The target is an acetyltransferase from Kocuria, possibly a single domain of it.

Target sequence: MSTDDTAASTSQGLSVPRLTDGALTLRELTPADAEALTANCQDPVAVRWTTVPEPYGVESALWYIREYVPGALKARSAINWAAEDPQGRFLGTIELCRLRAGAADIGLNFGPHARGTGSAEAACRLVIEHAFGTMGLTHLHWLAFDGNWASRKLAWKLGFSTPVLVRGYMEQRGQLRDTWIATLTDADDRSPSEPWGGPAPA

Starting nanobody, numbered sequentially along the chain like the target: QVQLVESGGGLVQAGGSLRLSCAASGFIDYFDIMYWYRQAPGKEREWVAAISDATGWTEYADSVKGRFTISRDNAKNTVYLQMNSLKPEDTAVYYCYVMSRTEYWGQGTQVTVSA

Predicted starting complex, target first:
Amino acid sequence: MSTDDTAASTSQGLSVPRLTDGALTLRELTPADAEALTANCQDPVAVRWTTVPEPYGVESALWYIREYVPGALKARSAINWAAEDPQGRFLGTIELCRLRAGAADIGLNFGPHARGTGSAEAACRLVIEHAFGTMGLTHLHWLAFDGNWASRKLAWKLGFSTPVLVRGYMEQRGQLRDTWIATLTDADDRSPSEPWGGPAPA
Amino acid sequence: QVQLVESGGGLVQAGGSLRLSCAASGFIDYFDIMYWYRQAPGKEREWVAAISDATGWTEYADSVKGRFTISRDNAKNTVYLQMNSLKPEDTAVYYCYVMSRTEYWGQGTQVTVSA
Repeated sequence: MSTDDTAASTSQGLSVPRLTDGALTLRELTPADAEALTANCQDPVAVRWTTVPEPYGVESALWYIREYVPGALKARSAINWAAEDPQGRFLGTIELCRLRAGAADIGLNFGPHARGTGSAEAACRLVIEHAFGTMGLTHLHWLAFDGNWASRKLAWKLGFSTPVLVRGYMEQRGQLRDTWIATLTDADDRSPSEPWGGPAPA
Repeated sequence: QVQLVESGGGLVQAGGSLRLSCAASGFIDYFDIMYWYRQAPGKEREWVAAISDATGWTEYADSVKGRFTISRDNAKNTVYLQMNSLKPEDTAVYYCYVMSRTEYWGQGTQVTVSA
């Protein structure tokens, strides 16, 4: 596609609204987040289950904050939020990405300090409400590598469909990974549509 | 592993045209933005054109607007830079750069525009 008429017609990139439920706040990332983001991306869970680069240093986080995030907003391809608790502690990031035709993928990377607190679920609910309400999206896709049961349980809680396994769908640092894919639509409930069929909680 | 390979550079007279290609190998089914950057001798690397994967939105640096066109062929997983009305000031090594949640740089292709 060589025309720029669609992008030019919007005149601006995407905005990052502040979203909150009164306890959790989602806001723009700033360079002050770089050290905490670095720590989250170095965490073995993040390395195992996401596409973060390896090795990851503070320069990776600064590039992400200063170059990737603003560029994706300008291109209207992704929105990224920093999540913080009521004390202002950085918990992680949550994003809508691969925006196209009224759909987006939802992803998050929350650090060990946020695990077991309900923060990831709360963040997702804020973003889902924004996606279907203000942005007028109709479909959200959740993706996780095969075996990421914690991410699958979160999607299940939020009302995402039973995942389909798509072999070799995503790449992680040069290797194809089998990937679970699930969908939530604006018409779906925001609660489980079936009993939990995965492993018991650890 | 993602590899970006630029081609299409060369020597051209002022006022002429070249088309650069950036072929991605590996597993890039999606990128957020692809840029063309250039670096002239003794200068810092600067972006010249950008295209988004999601919308096909494009943007150009002021110095090339109206003369350069970025485009994409999804079937070949290739991004192009059509460079028309070339000037000696366009002489540089041109790099493709794919911005995803990580970054990928090509090795560059030389464009030389003779007066």

All structures here are computed, and every effect on binding comes from rating a predicted interface, not from an experiment.

## Mutant 1

The starting nanobody, the first template, received F27->W and R101->Y. In CDR1, F27 lay against target E171 and L176, while in CDR3, R101 formed a salt bridge with target E95. The pair made predicted binding weaker. The mutant could not be placed reliably. Tyrosine cannot keep the salt bridge, but the bulkier tryptophan may also have mattered.

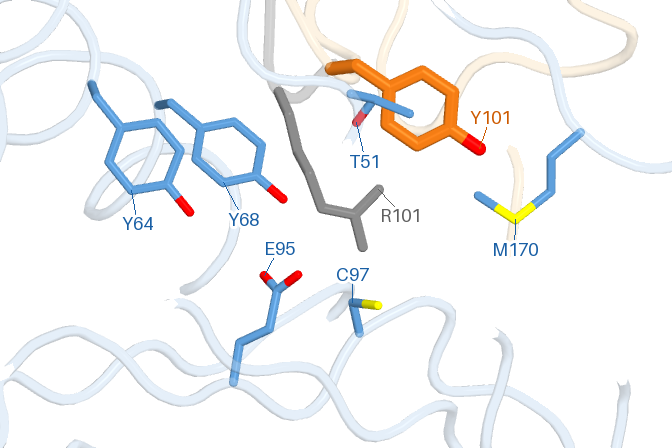
R101->Y laid onto the template's pose near target Y64, Y68 and E95, with the old side chain gray, the new one orange and target residues blue. Dashes in these pictures mark polar contacts in a single prediction; a bond that most other predictions lack is treated as absent in the text.

## Mutant 2

D32->M altered a CDR1 residue hydrogen-bonded to target Y68 and S77, and Y104->N a CDR3 residue that grazed target E171. With both applied, predicted binding went down. The pose was uncertain. Methionine cannot replace aspartate's hydrogen bonds, a plausible cost, though neither substitution was tried alone.

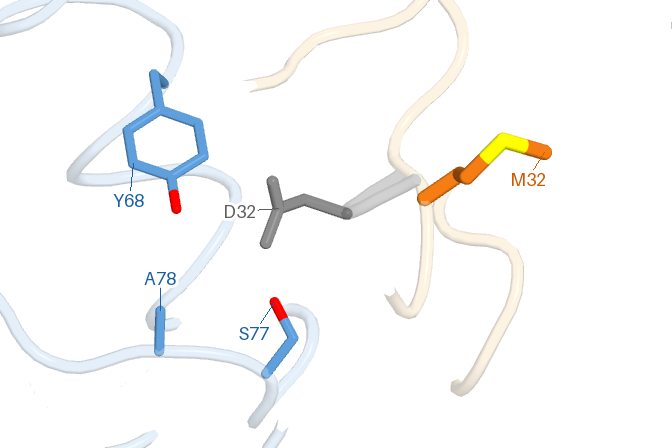
D32->M beside target Y68, S77 and A78.

## Mutant 3

A54->P was combined with R101->F. In CDR2, A54 rested on target S77, and R101 still paired with target E95. The predicted result was a setback. No dependable pose emerged. An aromatic ring again removed the charge at 101, and proline may have strained CDR2.

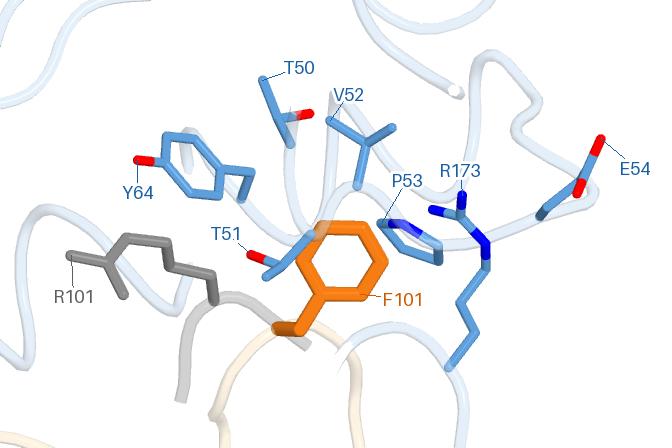
R101->F laid onto the template's pose near target T51, P53 and Y64.

## Mutant 4

F27->G alone removed the ring that lay against target E171 and L176. The nanobody's modelled hold became looser. Its placement was unclear, suggesting that this template relied on the ring or on a backbone stiffer than glycine's.

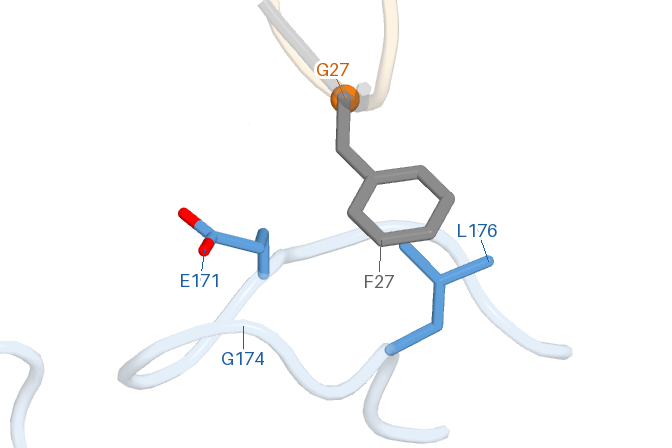
F27->G near target E171 and L176.

## Mutant 5

S52->Y enlarged a CDR2 residue touching target A75. M99->A shortened a CDR3 residue lying across W63, Y68 and G71 in a helical part of the target. Predicted affinity rose sharply, and this mutant became the template.

The pose shifted. Y52 leaned on target S77 and hydrogen-bonded to the backbone of target L99, while A99 kept only the W63 contact. In CDR1, D29 gained a salt bridge with target R98 and F31 settled against target R98 and R100, while Y30 stopped packing against R98 and D32 let go of target Y68. Less bulk at 99 and more reach at 52 may together have let the nanobody reseat against the target's R98–R100 loop.

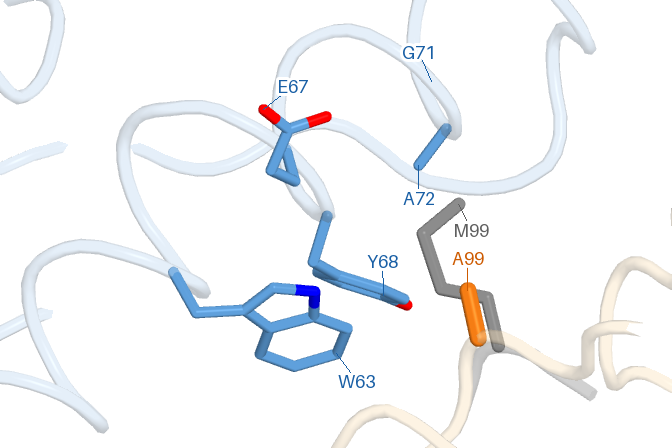
M99->A facing target W63, Y68 and G71.

## Mutant 6

T55->V removed the hydroxyl of a CDR2 residue resting on target R100. E103->K reversed the charge of a CDR3 residue that lay against target W63 and hydrogen-bonded to it. Together they made predicted binding much weaker. The pose was unreliable. Lysine cannot accept a hydrogen bond from tryptophan, and valine may suit an arginine neighbor less well than threonine does.

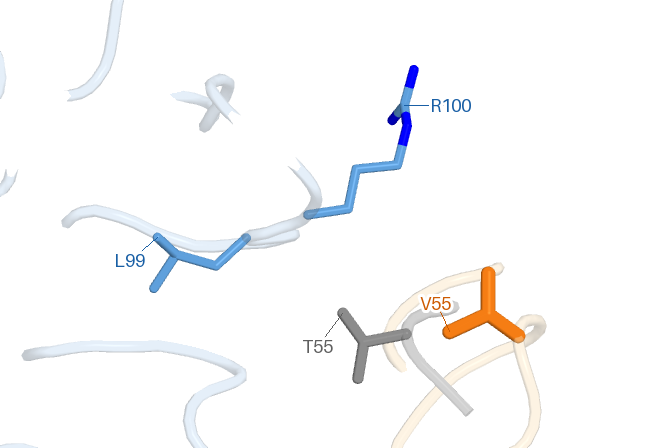
T55->V laid onto the template's pose beside target L99 and R100.

## Mutant 7

F27->G returned, now with E59->D. In this template F27 touched only target E171, and E59 in CDR2 formed a salt bridge with target K74. When both were applied, predicted binding went up, and both were carried forward.

G27 made no lasting contact, and the shorter D59 kept the bridge. The ring may have become dispensable after the pose shifted, or aspartate may have outweighed its loss. Either way, a substitution that had hurt one template was acceptable in another.

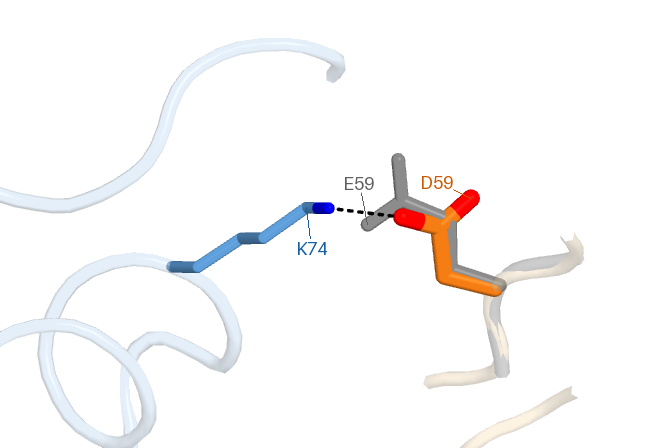
E59->D beside target K74.

## Mutant 8

D53->G changed a CDR2 residue with no consistent target contact. The prediction was an improvement, and this mutant became the template. G53 made no consistent contact either, so contacts did not explain the gain. Glycine may have eased the backbone next to Y52.

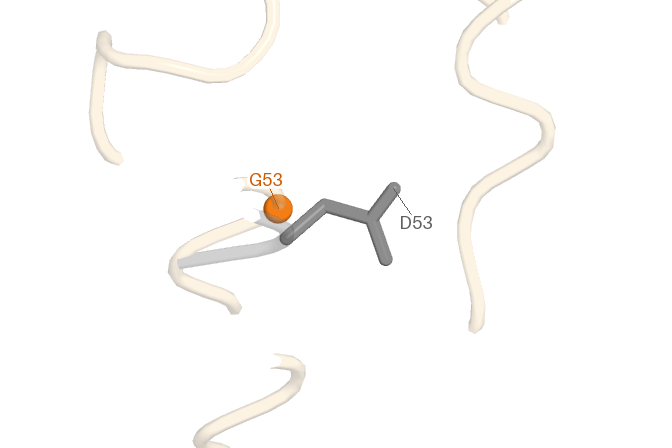
D53->G, with no target residue close enough to be drawn.

## Mutant 9

A54->S and T102->G changed two marginal contacts: A54 brushed target R100, and T102 brushed target P53 and W63. The modelled hold became far looser. No trustworthy pose was found. Such light contacts hardly explained the loss, which may have reflected altered loop shapes.

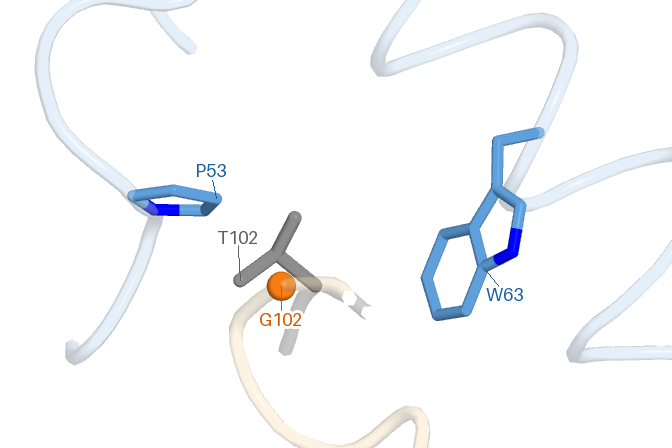
T102->G laid onto the template's pose near target P53 and W63.

## Mutant 10

Y52->V alone replaced the tyrosine that leaned on target S77 and bonded to the backbone of target L99. Predicted affinity fell steeply.

V52 only skimmed target A75. Nanobody I33 lost target S77 and gained G71, and nanobody T55 lost target R100. Valine has neither tyrosine's reach nor its hydroxyl, so Y52 probably anchored its neighbors as well as making contacts of its own.

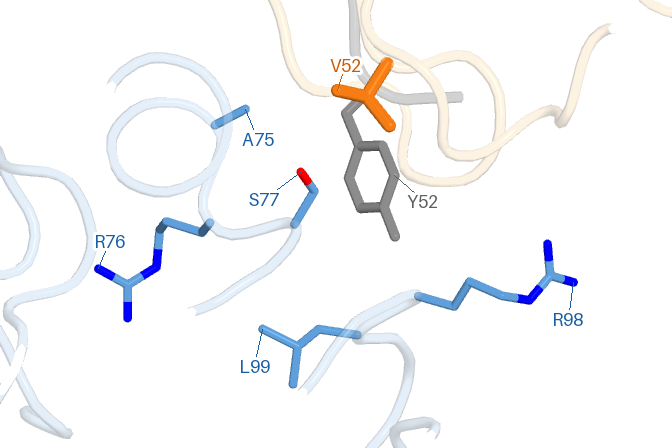
Y52->V near target A75, S77 and L99.

## Mutant 11

G26->K added a long, charged side chain where CDR1 grazed target E171. Y52->W put a larger ring at the contact with target S77 and L99. The pair made predicted binding much weaker. The mutant's position was uncertain. Tryptophan lacks the hydroxyl and may be too wide, although lysine could share the blame.

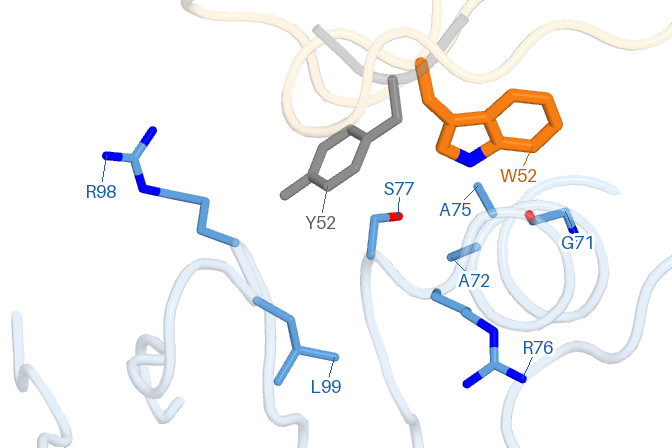
Y52->W near target A75, S77 and L99.

## Mutant 12

D59->E lengthened the partner of target K74, and A99->L enlarged the residue touching target W63. With both applied, predicted binding went down sharply.

E59 scarcely reached K74. Nanobody L99 covered target W63, Y68 and G71, as methionine had. Nanobody Y97 lost its hydrogen bond to W63, while R101 stopped packing against target T51, bonded to Y68 and regained the E95 salt bridge. Bulk at 99 may have pushed CDR3 back toward its starting arrangement, though the weakened K74 contact could also have contributed.

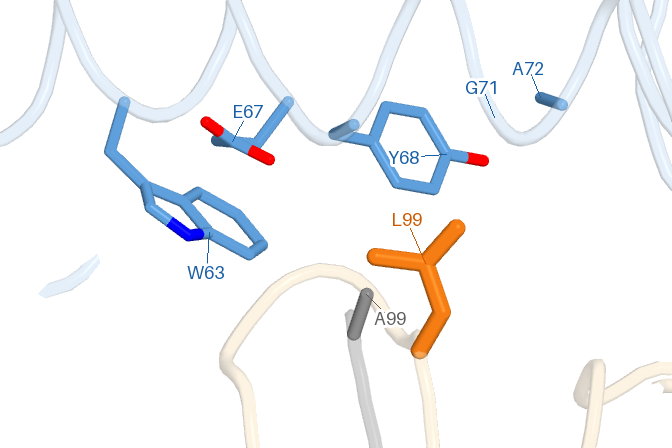
A99->L facing target W63, Y68 and G71.

## Mutant 13

Y35->Q changed a CDR1 residue that lightly touched target G71, and Y52->R replaced the ring at target S77 and L99. The predicted result was a large setback. No reliable pose was obtained. Arginine would bring positive charge near the target's R76 and R98, but losing Y35 may also have mattered.

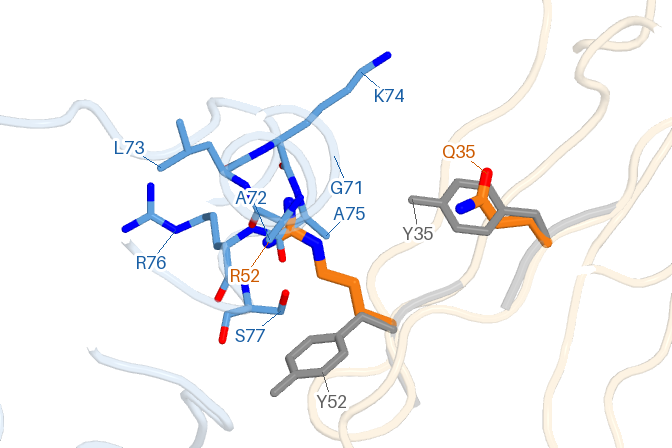
Y52->R and Y35->Q laid onto the template's pose near target G71, A75, R76 and S77.

## Mutant 14

G26->T added a branched side chain near target E171. R101->E reversed the charge of a residue that now lay against target T51 and P53 and hydrogen-bonded to T51. The modelled hold became much looser. The pose was unresolved. Glutamate lacks arginine's reach and hydrogen-bond donors, and position 26 may need glycine's flexibility.

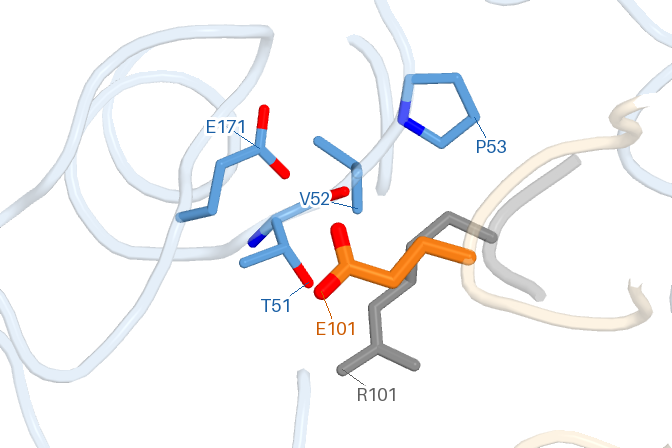
R101->E laid onto the template's pose near target T51, P53 and E171.

## Mutant 15

F31->D replaced the ring lying against target R98 and R100, and T55->F enlarged another contact with R100. Predicted affinity dropped heavily. The mutant could not be positioned with confidence. Aspartate complements arginine's charge but offers no flat face to pack against it, and phenylalanine may have crowded position 55.

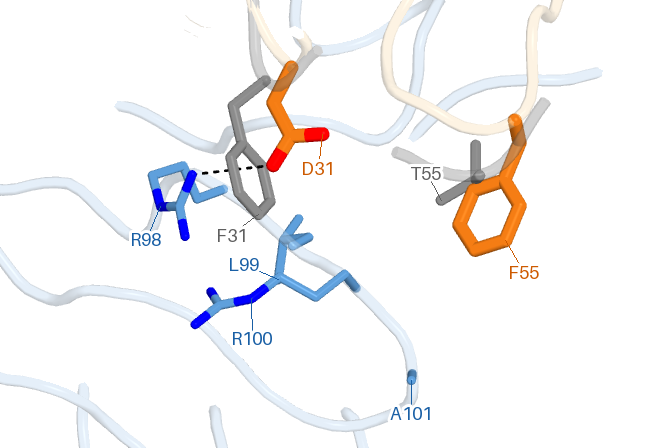
T55->F and F31->D beside target R98, L99 and R100.

## Mutant 16

G26->V and T55->I put branched hydrophobic side chains where glycine grazed target E171 and threonine rested on target R100. They made predicted binding much weaker. The pose was again doubtful. Every replacement at 26 or 55 had accompanied a large loss, hinting at a need for glycine and a small polar residue respectively, but none was tested alone.

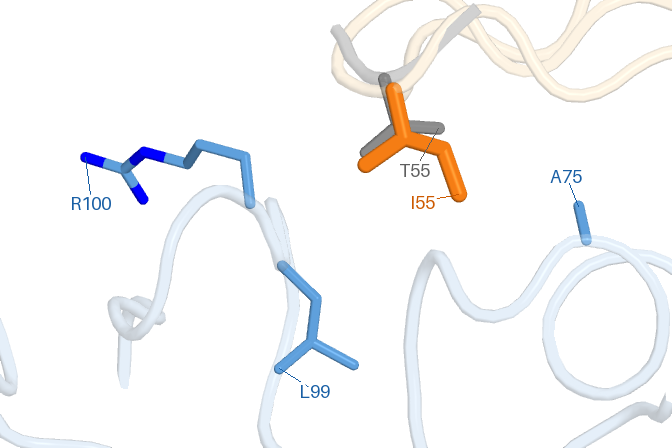
T55->I laid onto the template's pose near target A75, L99 and R100.

## What the predictions favor

The best design was mutant 8, carrying F27->G, S52->Y, D53->G, E59->D and M99->A. It had a confidently modelled interface and was predicted to bind far better than the starting nanobody.

Final sequence: QVQLVESGGGLVQAGGSLRLSCAASGGIDYFDIMYWYRQAPGKEREWVAAIYGATGWTDYADSVKGRFTISRDNAKNTVYLQMNSLKPEDTAVYYCYVASRTEYWGQGTQVTVSA

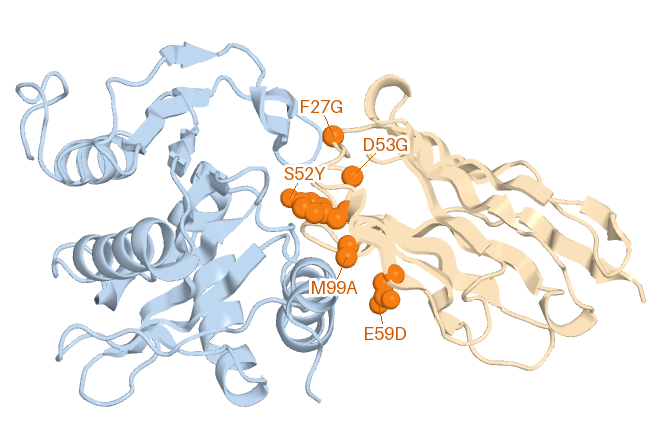
The whole final complex, with the target pale blue, the nanobody pale orange and the side chains that differ from the start as orange spheres.

The predictions favor a tyrosine at nanobody position 52, reaching target S77 and the L99 backbone. Around it, the target's R98 and R100 are met by an acid at 29, an aromatic ring at 31 and a small polar side chain at 55. Along the target's helical surface, hydrophobic I33 and W57 cover A75, and a short acid at 59 pairs with K74. In CDR3, the favored arrangement has a small residue at 99, Y97 and E103 against target W63, and arginine at 101 against target T51 and P53. Glycine at 53 helps without a steady contact.

The clearest thing to avoid is trading Y52 for a small hydrophobic residue. Evidence from paired substitutions also argues, less firmly, against tryptophan or arginine at 52, bulk at 99, hydrophobic residues at 55, replacing G26 or F31, and reversing the charge at 101 or 103.